# Fitting a minibinder to UPF0251 protein GX764_07965

This site on UPF0251 protein GX764_07965 poses a mixed chemical problem. Its helices and strands offer hydrophobic side chains bordered by charges, while an adjoining loop exposes polar backbone. A binder has to cover the greasy surface without stranding polar groups that water would otherwise satisfy.

Target sequence: MPRPKKCRRVEYMPTLTYFKPAGVPLRELEEVRLTVEELEAVRLKDLEGLDQEDCAARMAISRPTFQRLLTEARTKIAEAFVQGKAIRIEGGHFTISGSPQGHGHGHGRGAGNGRRFRGR

Starting binder, 73 residues: SDDEEEAMAMASKIFIAYLMAAEAGIKISASDVLSGGSSSSSGSLSEEEIEKMMEEAYEATGEAFKKIKKKKS

A model of the two together, with the target as the first chain:
Amino acid sequence: MPRPKKCRRVEYMPTLTYFKPAGVPLRELEEVRLTVEELEAVRLKDLEGLDQEDCAARMAISRPTFQRLLTEARTKIAEAFVQGKAIRIEGGHFTISGSPQGHGHGHGRGAGNGRRFRGR
Amino acid sequence: SDDEEEAMAMASKIFIAYLMAAEAGIKISASDVLSGGSSSSSGSLSEEEIEKMMEEAYEATGEAFKKIKKKKS
């Protein structure tokens, strides 16, 4: 029986999605993947300073789920910074709430080809 | 531990502060993030300036991690 992943609500979509350390040869450069909802968890808690209950409510998830998401995100970021890995922000299971930023609904791009910047 | 959790929280605070500043076109420094100081006034940043800011974040985080671990020794 499939267990669909819970959709998380995110309010911010990044436009900068790849970061790397200086001085690591490209052949040796490993990546850590940070999902969009993991970024949102860090943004709400570690930037805006909301308590976990408010963070969870904003993302439409339970507080225990938020804590696991935050811990995973912090671990990935610390791994990247300490071990000199790149960080790529991509993927996840989320819906966007609030005003969308940095994606082009109605931008005049070719019809039906917008990808990776809009959750469904 | 508590020291590892504090270090991981510090790393994420540095990362998200630098990311949001870079997206807003605001130049910040590691001392601003670590001390909780004010950011610089806003302005457009080139891609090269953004890359340099993120490279500084990597260096500042490594130093912060070492300081947190030494606090317990």
């Amino acid at each position: 029986m499939p267990r669909p992943k819970k959709c998380r609500r995110v309010e911010y979509m990044p436009t900068l999605t790849y970061f790397k350390p200086a001085g690591v040869p490209l052949r040796e450069l490993e990546e850590v993947r940070l999902t969009v909802e993991e970024l949102e968890a860090v943004r709400l808690k570690d930037l805006e300073g909301l308590d976990q209950e408010d963070c969870a409510a904003r993302m439409a998830i339970s507080r225990p789920t938020f804590q696991r998401l935050l811990t995973e995100a912090r671990t990935k970021i610390a791994e990247a910074f300490v071990q000199g890995k790149a960080i790529r922000i991509e993927g996840g299971h989320f819906t966007i709430s609030g005003s969308p930023q940095g994606h082009g609904h109605g931008h005049g791009r070719g019809a039906g080809n917008g990808r990776r910047f809009r959750g469904r | 531990s508590d020291d590892e959790e504090e270090a991981m929280a510090m790393a994420s605070k540095i990362f998200i502060a630098y990311l949001m500043a870079a997206e807003a076109g605001i130049k910040i420094s590691a001392s601003d993030v670590l001390s909780g100081g004010s950011s610089s006034s806003s302005g457009s940043l080139s891609e090269e300036e953004i890359e340099k800011m993120m490279e500084e974040a990597y260096e500042a985080t490594g130093e912060a991690f070492k300081k947190i671990k030494k606090k317990k020794s």

The binder meets the target through its helices 1 and 3. Each trial alters the parent, meaning the best design so far, and substitutions always refer to the binder. All structures and binding changes here are computed, not observed.

## Trial 1

The F15E and F65A substitutions severely compromise predicted affinity, leaving no reliable pose. In the parent, F15 on helix 1 nestles among the target's F19, L34, I77, F81 and I87, while F65 on helix 3 covers target V82. Burying a carboxylate in that hydrophobic pocket is probably costly, though the lost ring at 65 may contribute.

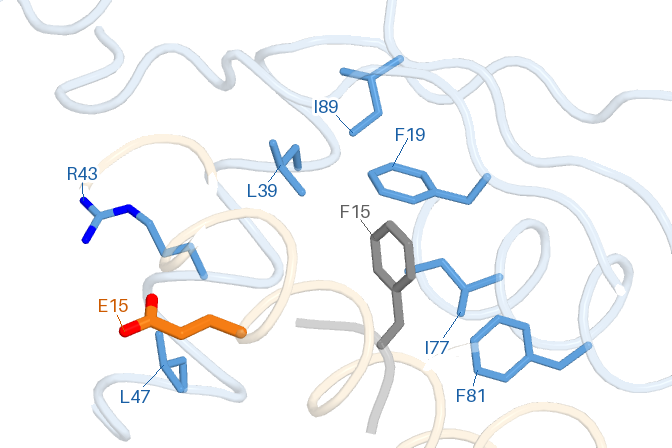
F15E overlaid on the parent's pose near target F19, I77 and F81, with the old side chain gray, the new one orange and target residues blue. Here and below, any dashes link polar atoms that lie close in one sampled model; the text follows the consensus of the predictions, so the two can differ.

## Trial 2

Honestly, the A11S, K13Y, M20F, E55Y mutant looks like a big step backward in predicted binding. No convincing complex forms. The original residues touch the target at A78 (from A11), D46 (K13), Y12, R43 and L47 (M20), and A22 (E55). Three new rings might crowd the interface, but I can't single one out.

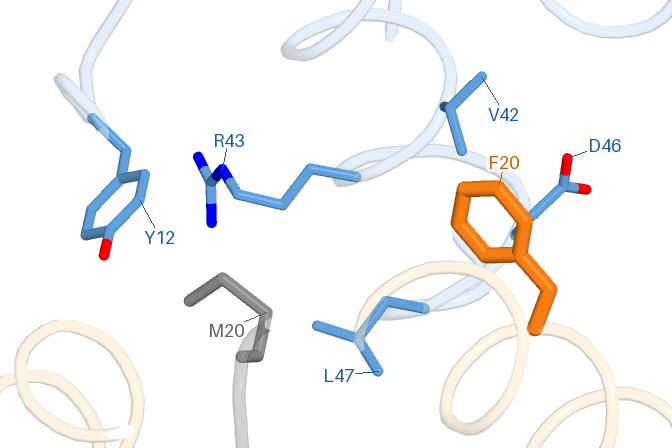
M20F overlaid on the parent's pose beside target Y12, R43 and L47.

## Trial 3

The binder is changed by I16T, E23D, M54Q and A60V, and predicted binding improves. D23 keeps glutamate's hydrogen bonds to target Y12 and the T15 and L16 backbone, and adds one to the T15 side chain. Q54 still lies against target F19, but its amide also bonds to the backbone of target Y18 and K20, which methionine did not.

The smaller T16 retains target R43 and L47 while releasing L39, V42 and D46, and V60 makes no steady contact. Better pairing with the loop plausibly outweighs the lost packing. All four substitutions carry forward.

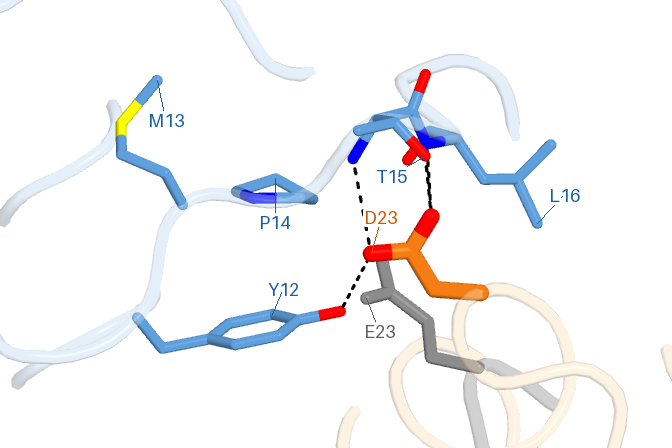
E23D beside target Y12, P14, T15 and L16.

## Trial 4

I'd call D23V, E51K and Q54Y a heavy loser for predicted binding, with no trustworthy pose. Valine cannot make D23's hydrogen bonds, tyrosine removes Q54's amide, and lysine puts like charges together where E51 forms a salt bridge with target K20. Any of these could be responsible.

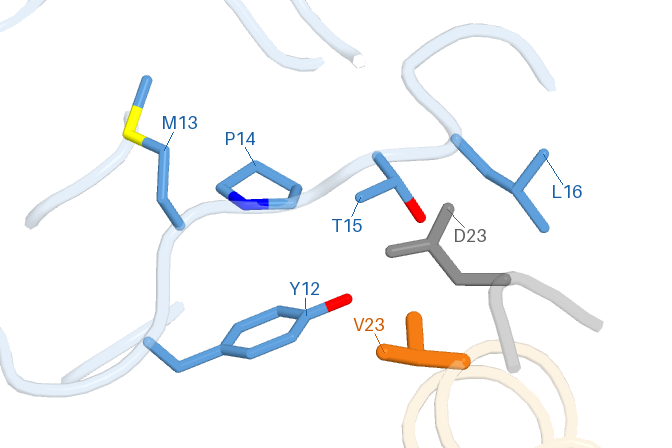
D23V near target Y12, T15 and L16.

## Trial 5

With E4D, T16E, D23F and T61A, modelled target engagement falls far below the parent's, and the pose becomes uncertain. Phenylalanine offers the target loop none of D23's hydrogen bonding, and E16 brings a charge to a position beside target L47 and R43. T61 had rested on target F81, while E4 had no steady partner. I suspect position 23, without proof.

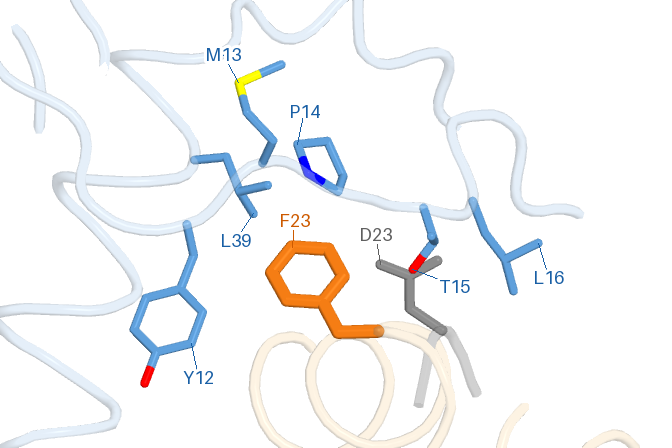
D23F near target Y12, P14, T15 and L16.

## Trial 6

The A17V, L19G, D23K, Q54F variant is expected to lose much of its affinity, and it finds no dependable pose. Glycine removes L19's packing against target L16, F19, L39 and I89, and may loosen helix 1. Lysine cannot accept hydrogen bonds as D23 does, and phenylalanine lacks Q54's amide. A17 had only grazed target L47.

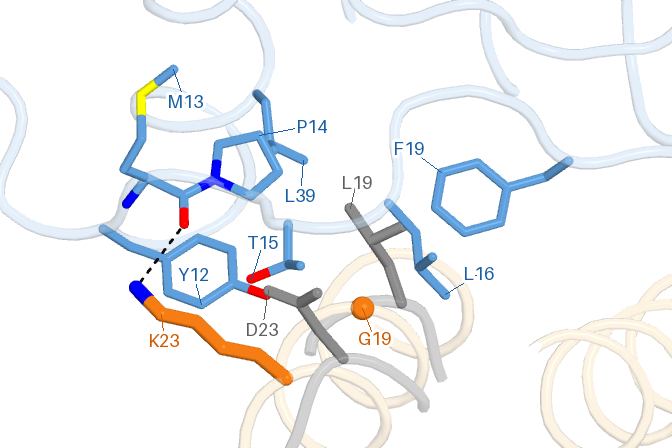
D23K and L19G near target T15, L16, F19 and L39.

## Trial 7

The E4I and T61A substitutions boost predicted affinity, and both are kept. A61 rests on target F81 just as threonine did, and neither residue at 4 holds a target contact, so the contacts don't explain the gain. Alanine's preference for helices may help. T61A evidently need not cause the collapse seen in trial 5.

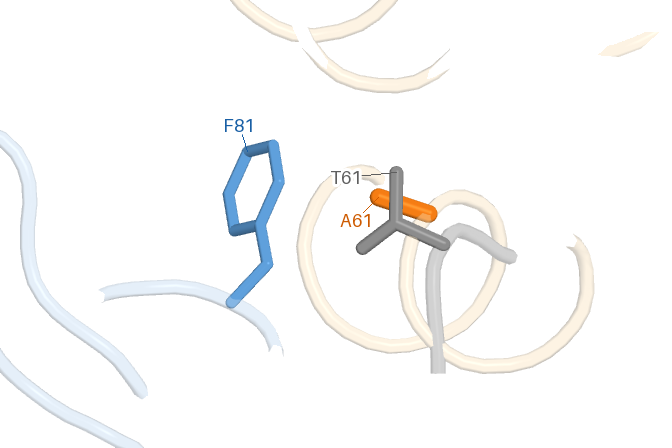
T61A beside target F81.

## Trial 8

The E55S, A64L, K69E mutant looks like an improvement in the predictions and becomes the parent. S55 only brushes target A22, where glutamate had packed, and positions 64 and 69 have no steady target contact before or after. Any benefit may lie within the binder, since the interface offers no explanation.

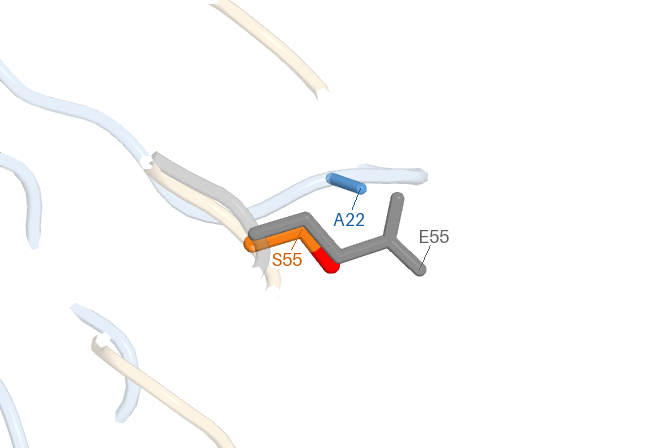
E55S beside target A22.

## Trial 9

Changing the binder by E51R and Y58Q impairs predicted binding. Y58 spans target F19, K20, P21, F81 and K85, hydrogen-bonding to the F19 and K85 backbone. Glutamine keeps only the P21 and F81 packing. Arginine gives up the salt bridge to target K20, and Q54 loses its bond to that residue's backbone. Both substitutions plausibly weaken the hold on the loop.

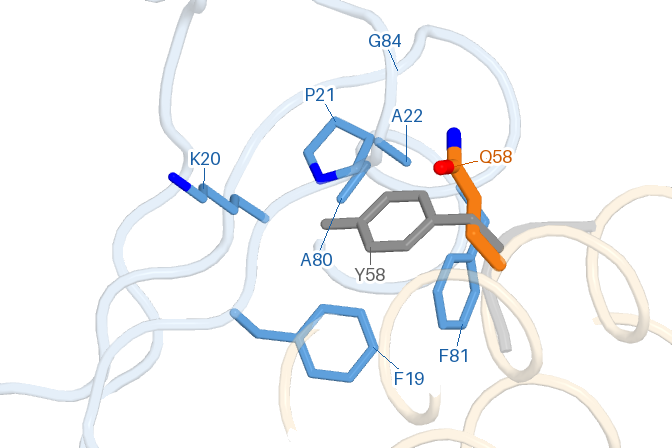
Y58Q among target F19, K20, P21 and F81.

## Trial 10

I'd call M20F, A57S, Y58D and A61G a major loser for modelled binding. D58 reaches only target P21, without tyrosine's hydrogen bonds. S57 leaves target F19, and both it and G61 merely skim target F81. F20 adds target P14 and L39 to methionine's contacts, but that apparently cannot offset the thinner packing along helix 3.

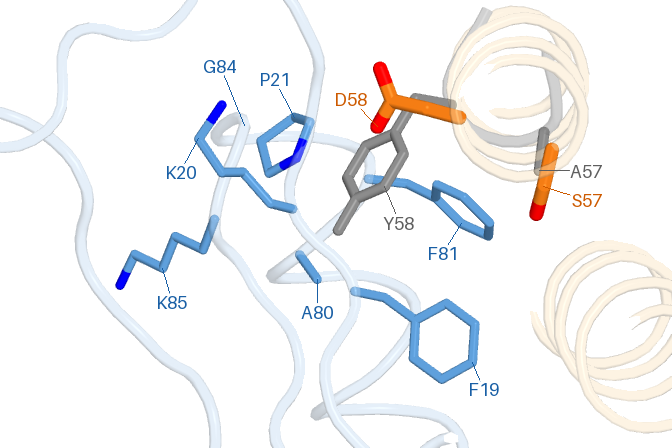
Y58D and A57S near target F19, P21, F81 and K85.

## Trial 11

Under T16L, M20L, Q54F and S55E, predicted engagement is reduced. Leucine at 16 adds target L39 and V42, and E55 regains target A22. However, L20 loses target R43, F54 packs on target F19 without glutamine's backbone bonds, and E51's salt bridge disappears. The extra packing seems not to repay those losses.

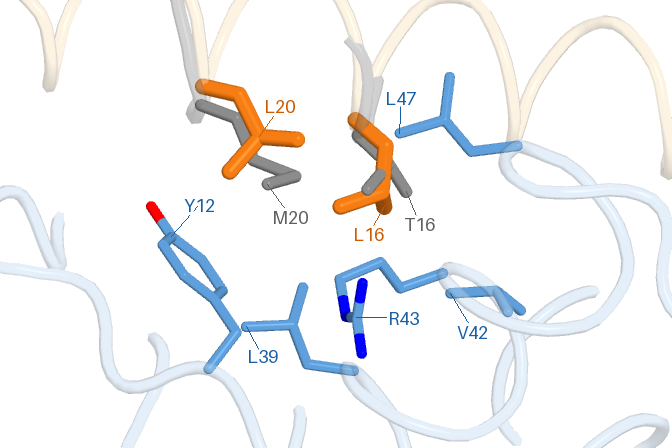
T16L and M20L near target Y12, L39, V42, R43 and L47.

## Trial 12

The S12A, Y58L variant is predicted to lose affinity sharply. A12 keeps serine's contacts with target V42 and D46. L58 still touches target F19, P21 and F81, but loses K20, K85 and tyrosine's backbone hydrogen bonds. Although S55 gains a bond to the target's A22 backbone, the likeliest reading is that hydrophobic bulk alone cannot replace Y58.

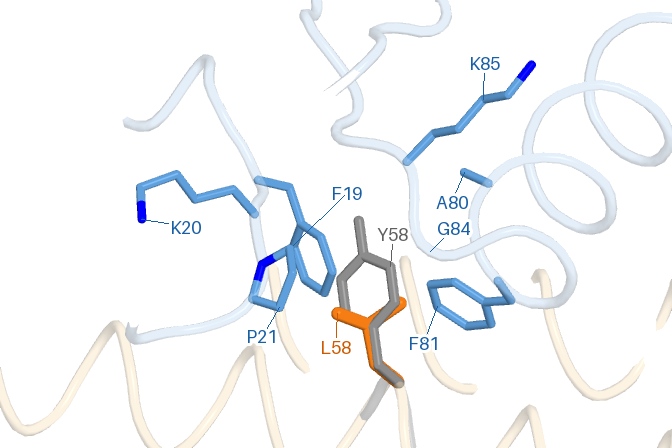
Y58L among target F19, P21, F81 and K85.

## Trial 13

The A9V and M20A substitutions compromise predicted affinity. V9 settles against target R74, which alanine only approached. A20, though, loses target R43 and hardly reaches Y12, and T16 also slips off R43. Methionine's length probably fills space that alanine leaves open.

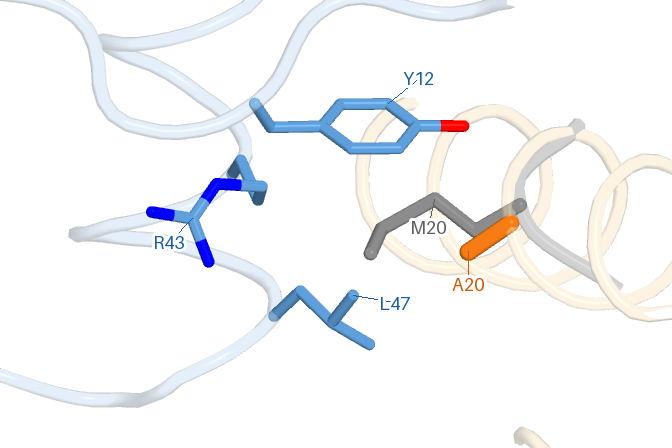
M20A near target Y12, R43 and L47.

## Trial 14

Honestly, the Y18M, L19H mutant looks like a step forward in predicted binding, and both changes stay. M18 takes over tyrosine's contact with target F19. H19 gives up target L39 but keeps leucine's packing on target L16, F19 and I89, and adds a hydrogen bond to the L16 backbone. A57 also gains target F81. Histidine may suit this border because it can both pack and bond, though its effect is not isolated.

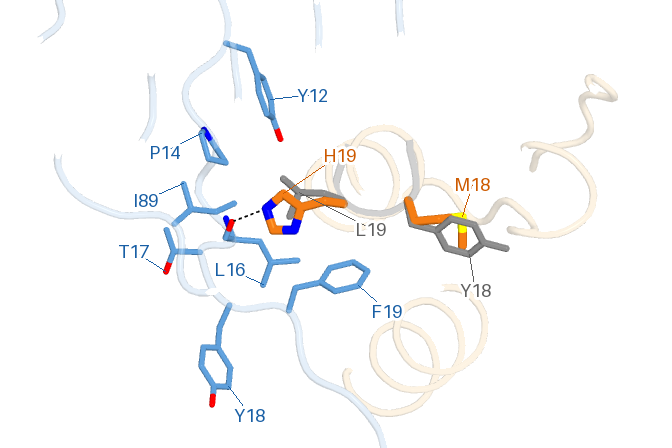
L19H and Y18M near target L16, F19 and I89.

## Trial 15

The binder is changed by E51Y and A61R, and a large predicted impairment follows. Y51 trades the salt bridge for packing on target K20 and A22. R61 still touches target F81 and bonds to its backbone, but A57 loses that ring. The missing charge pair or arginine's bulk could each outweigh the new contacts.

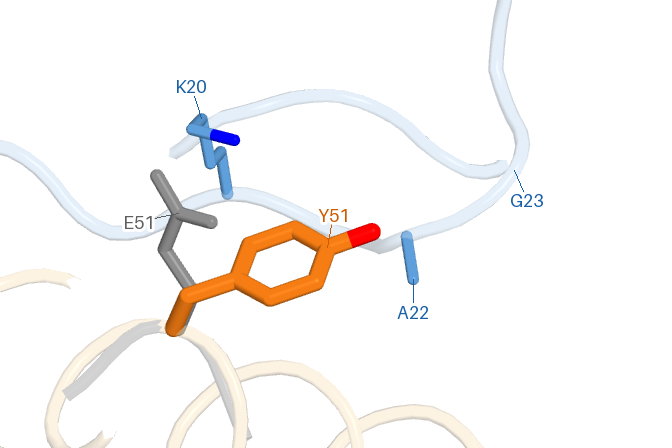
E51Y beside target K20 and A22.

## Trial 16

I'd call M8R and S12L a heavy loser for expected affinity. M8 lies across target R74, T75 and A78, whereas arginine finds no steady contact, perhaps repelled by R74. L12 adds target R74 and I77, but binder A11, K13 and M18 each lose a contact, suggesting that helix 1 is nudged out of place.

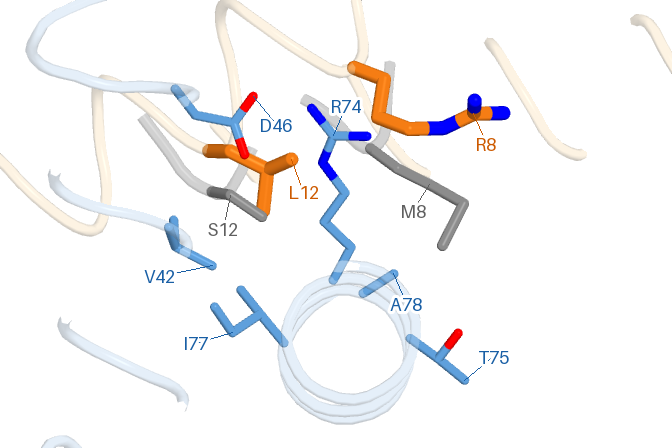
S12L and M8R near target V42, D46, R74, T75 and A78.

## Trial 17

With A9K, I50L and A57G, computed engagement drops relative to the parent. K9 packs against target D46 and R74 more fully than alanine, without forming a salt bridge. L50, like isoleucine, just grazes target L16. G57 loses target F19 and most of its contact with F81, and E51's salt bridge goes too. Glycine may cost both packing and helix stability.

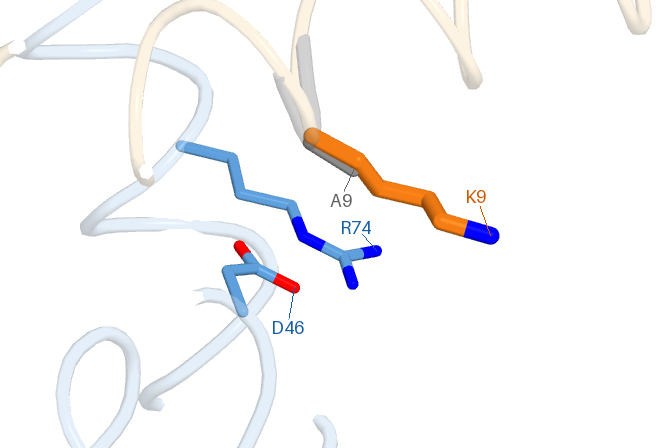
A9K beside target D46 and R74.

## What this target wants

The best design comes from trial 14, combining its substitutions with those of trials 3, 7 and 8. It is predicted to bind far better than the start, with a confidently modelled interface.

Final sequence: SDDIEEAMAMASKIFTAMHMAADAGIKISASDVLSGGSSSSSGSLSEEEIEKMQSEAYEVAGELFKKIEKKKS

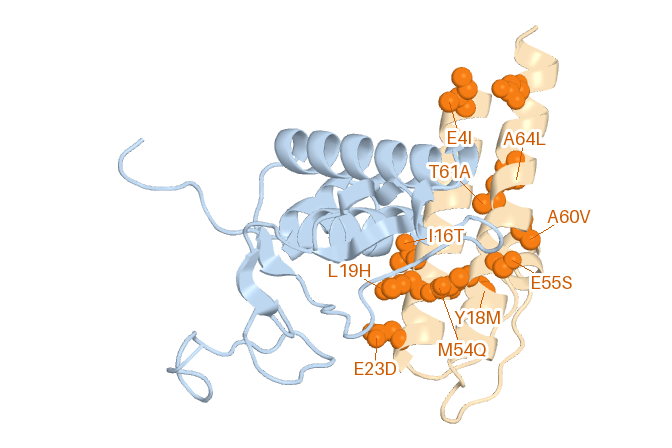
The final complex, with the target pale blue, the binder pale orange and side chains that differ from the start as orange spheres.

Substitutions came in groups, so individual preferences remain inferences. The predictions favor hydrophobic packing from the binder's F15 in the pocket around target F19, I77 and F81, supported by M8, M20 and F65. Y58 appears especially valuable, combining a broad ring with backbone hydrogen bonds.

Along the target loop, they favor polar side chains with the right reach: aspartate at binder position 23, histidine at 19 and glutamine at 54, with glutamate at 51 opposite target K20. Small residues suit 12 and 16, and alanine suits 57 and 61 against target F81.

The changes to avoid are charge at 8 or 15, glycine in the contacting helices, replacing Y58, and trading the loop's polar partners for hydrophobic bulk. In these models, added contacts often fail to repay a lost hydrogen bond or salt bridge.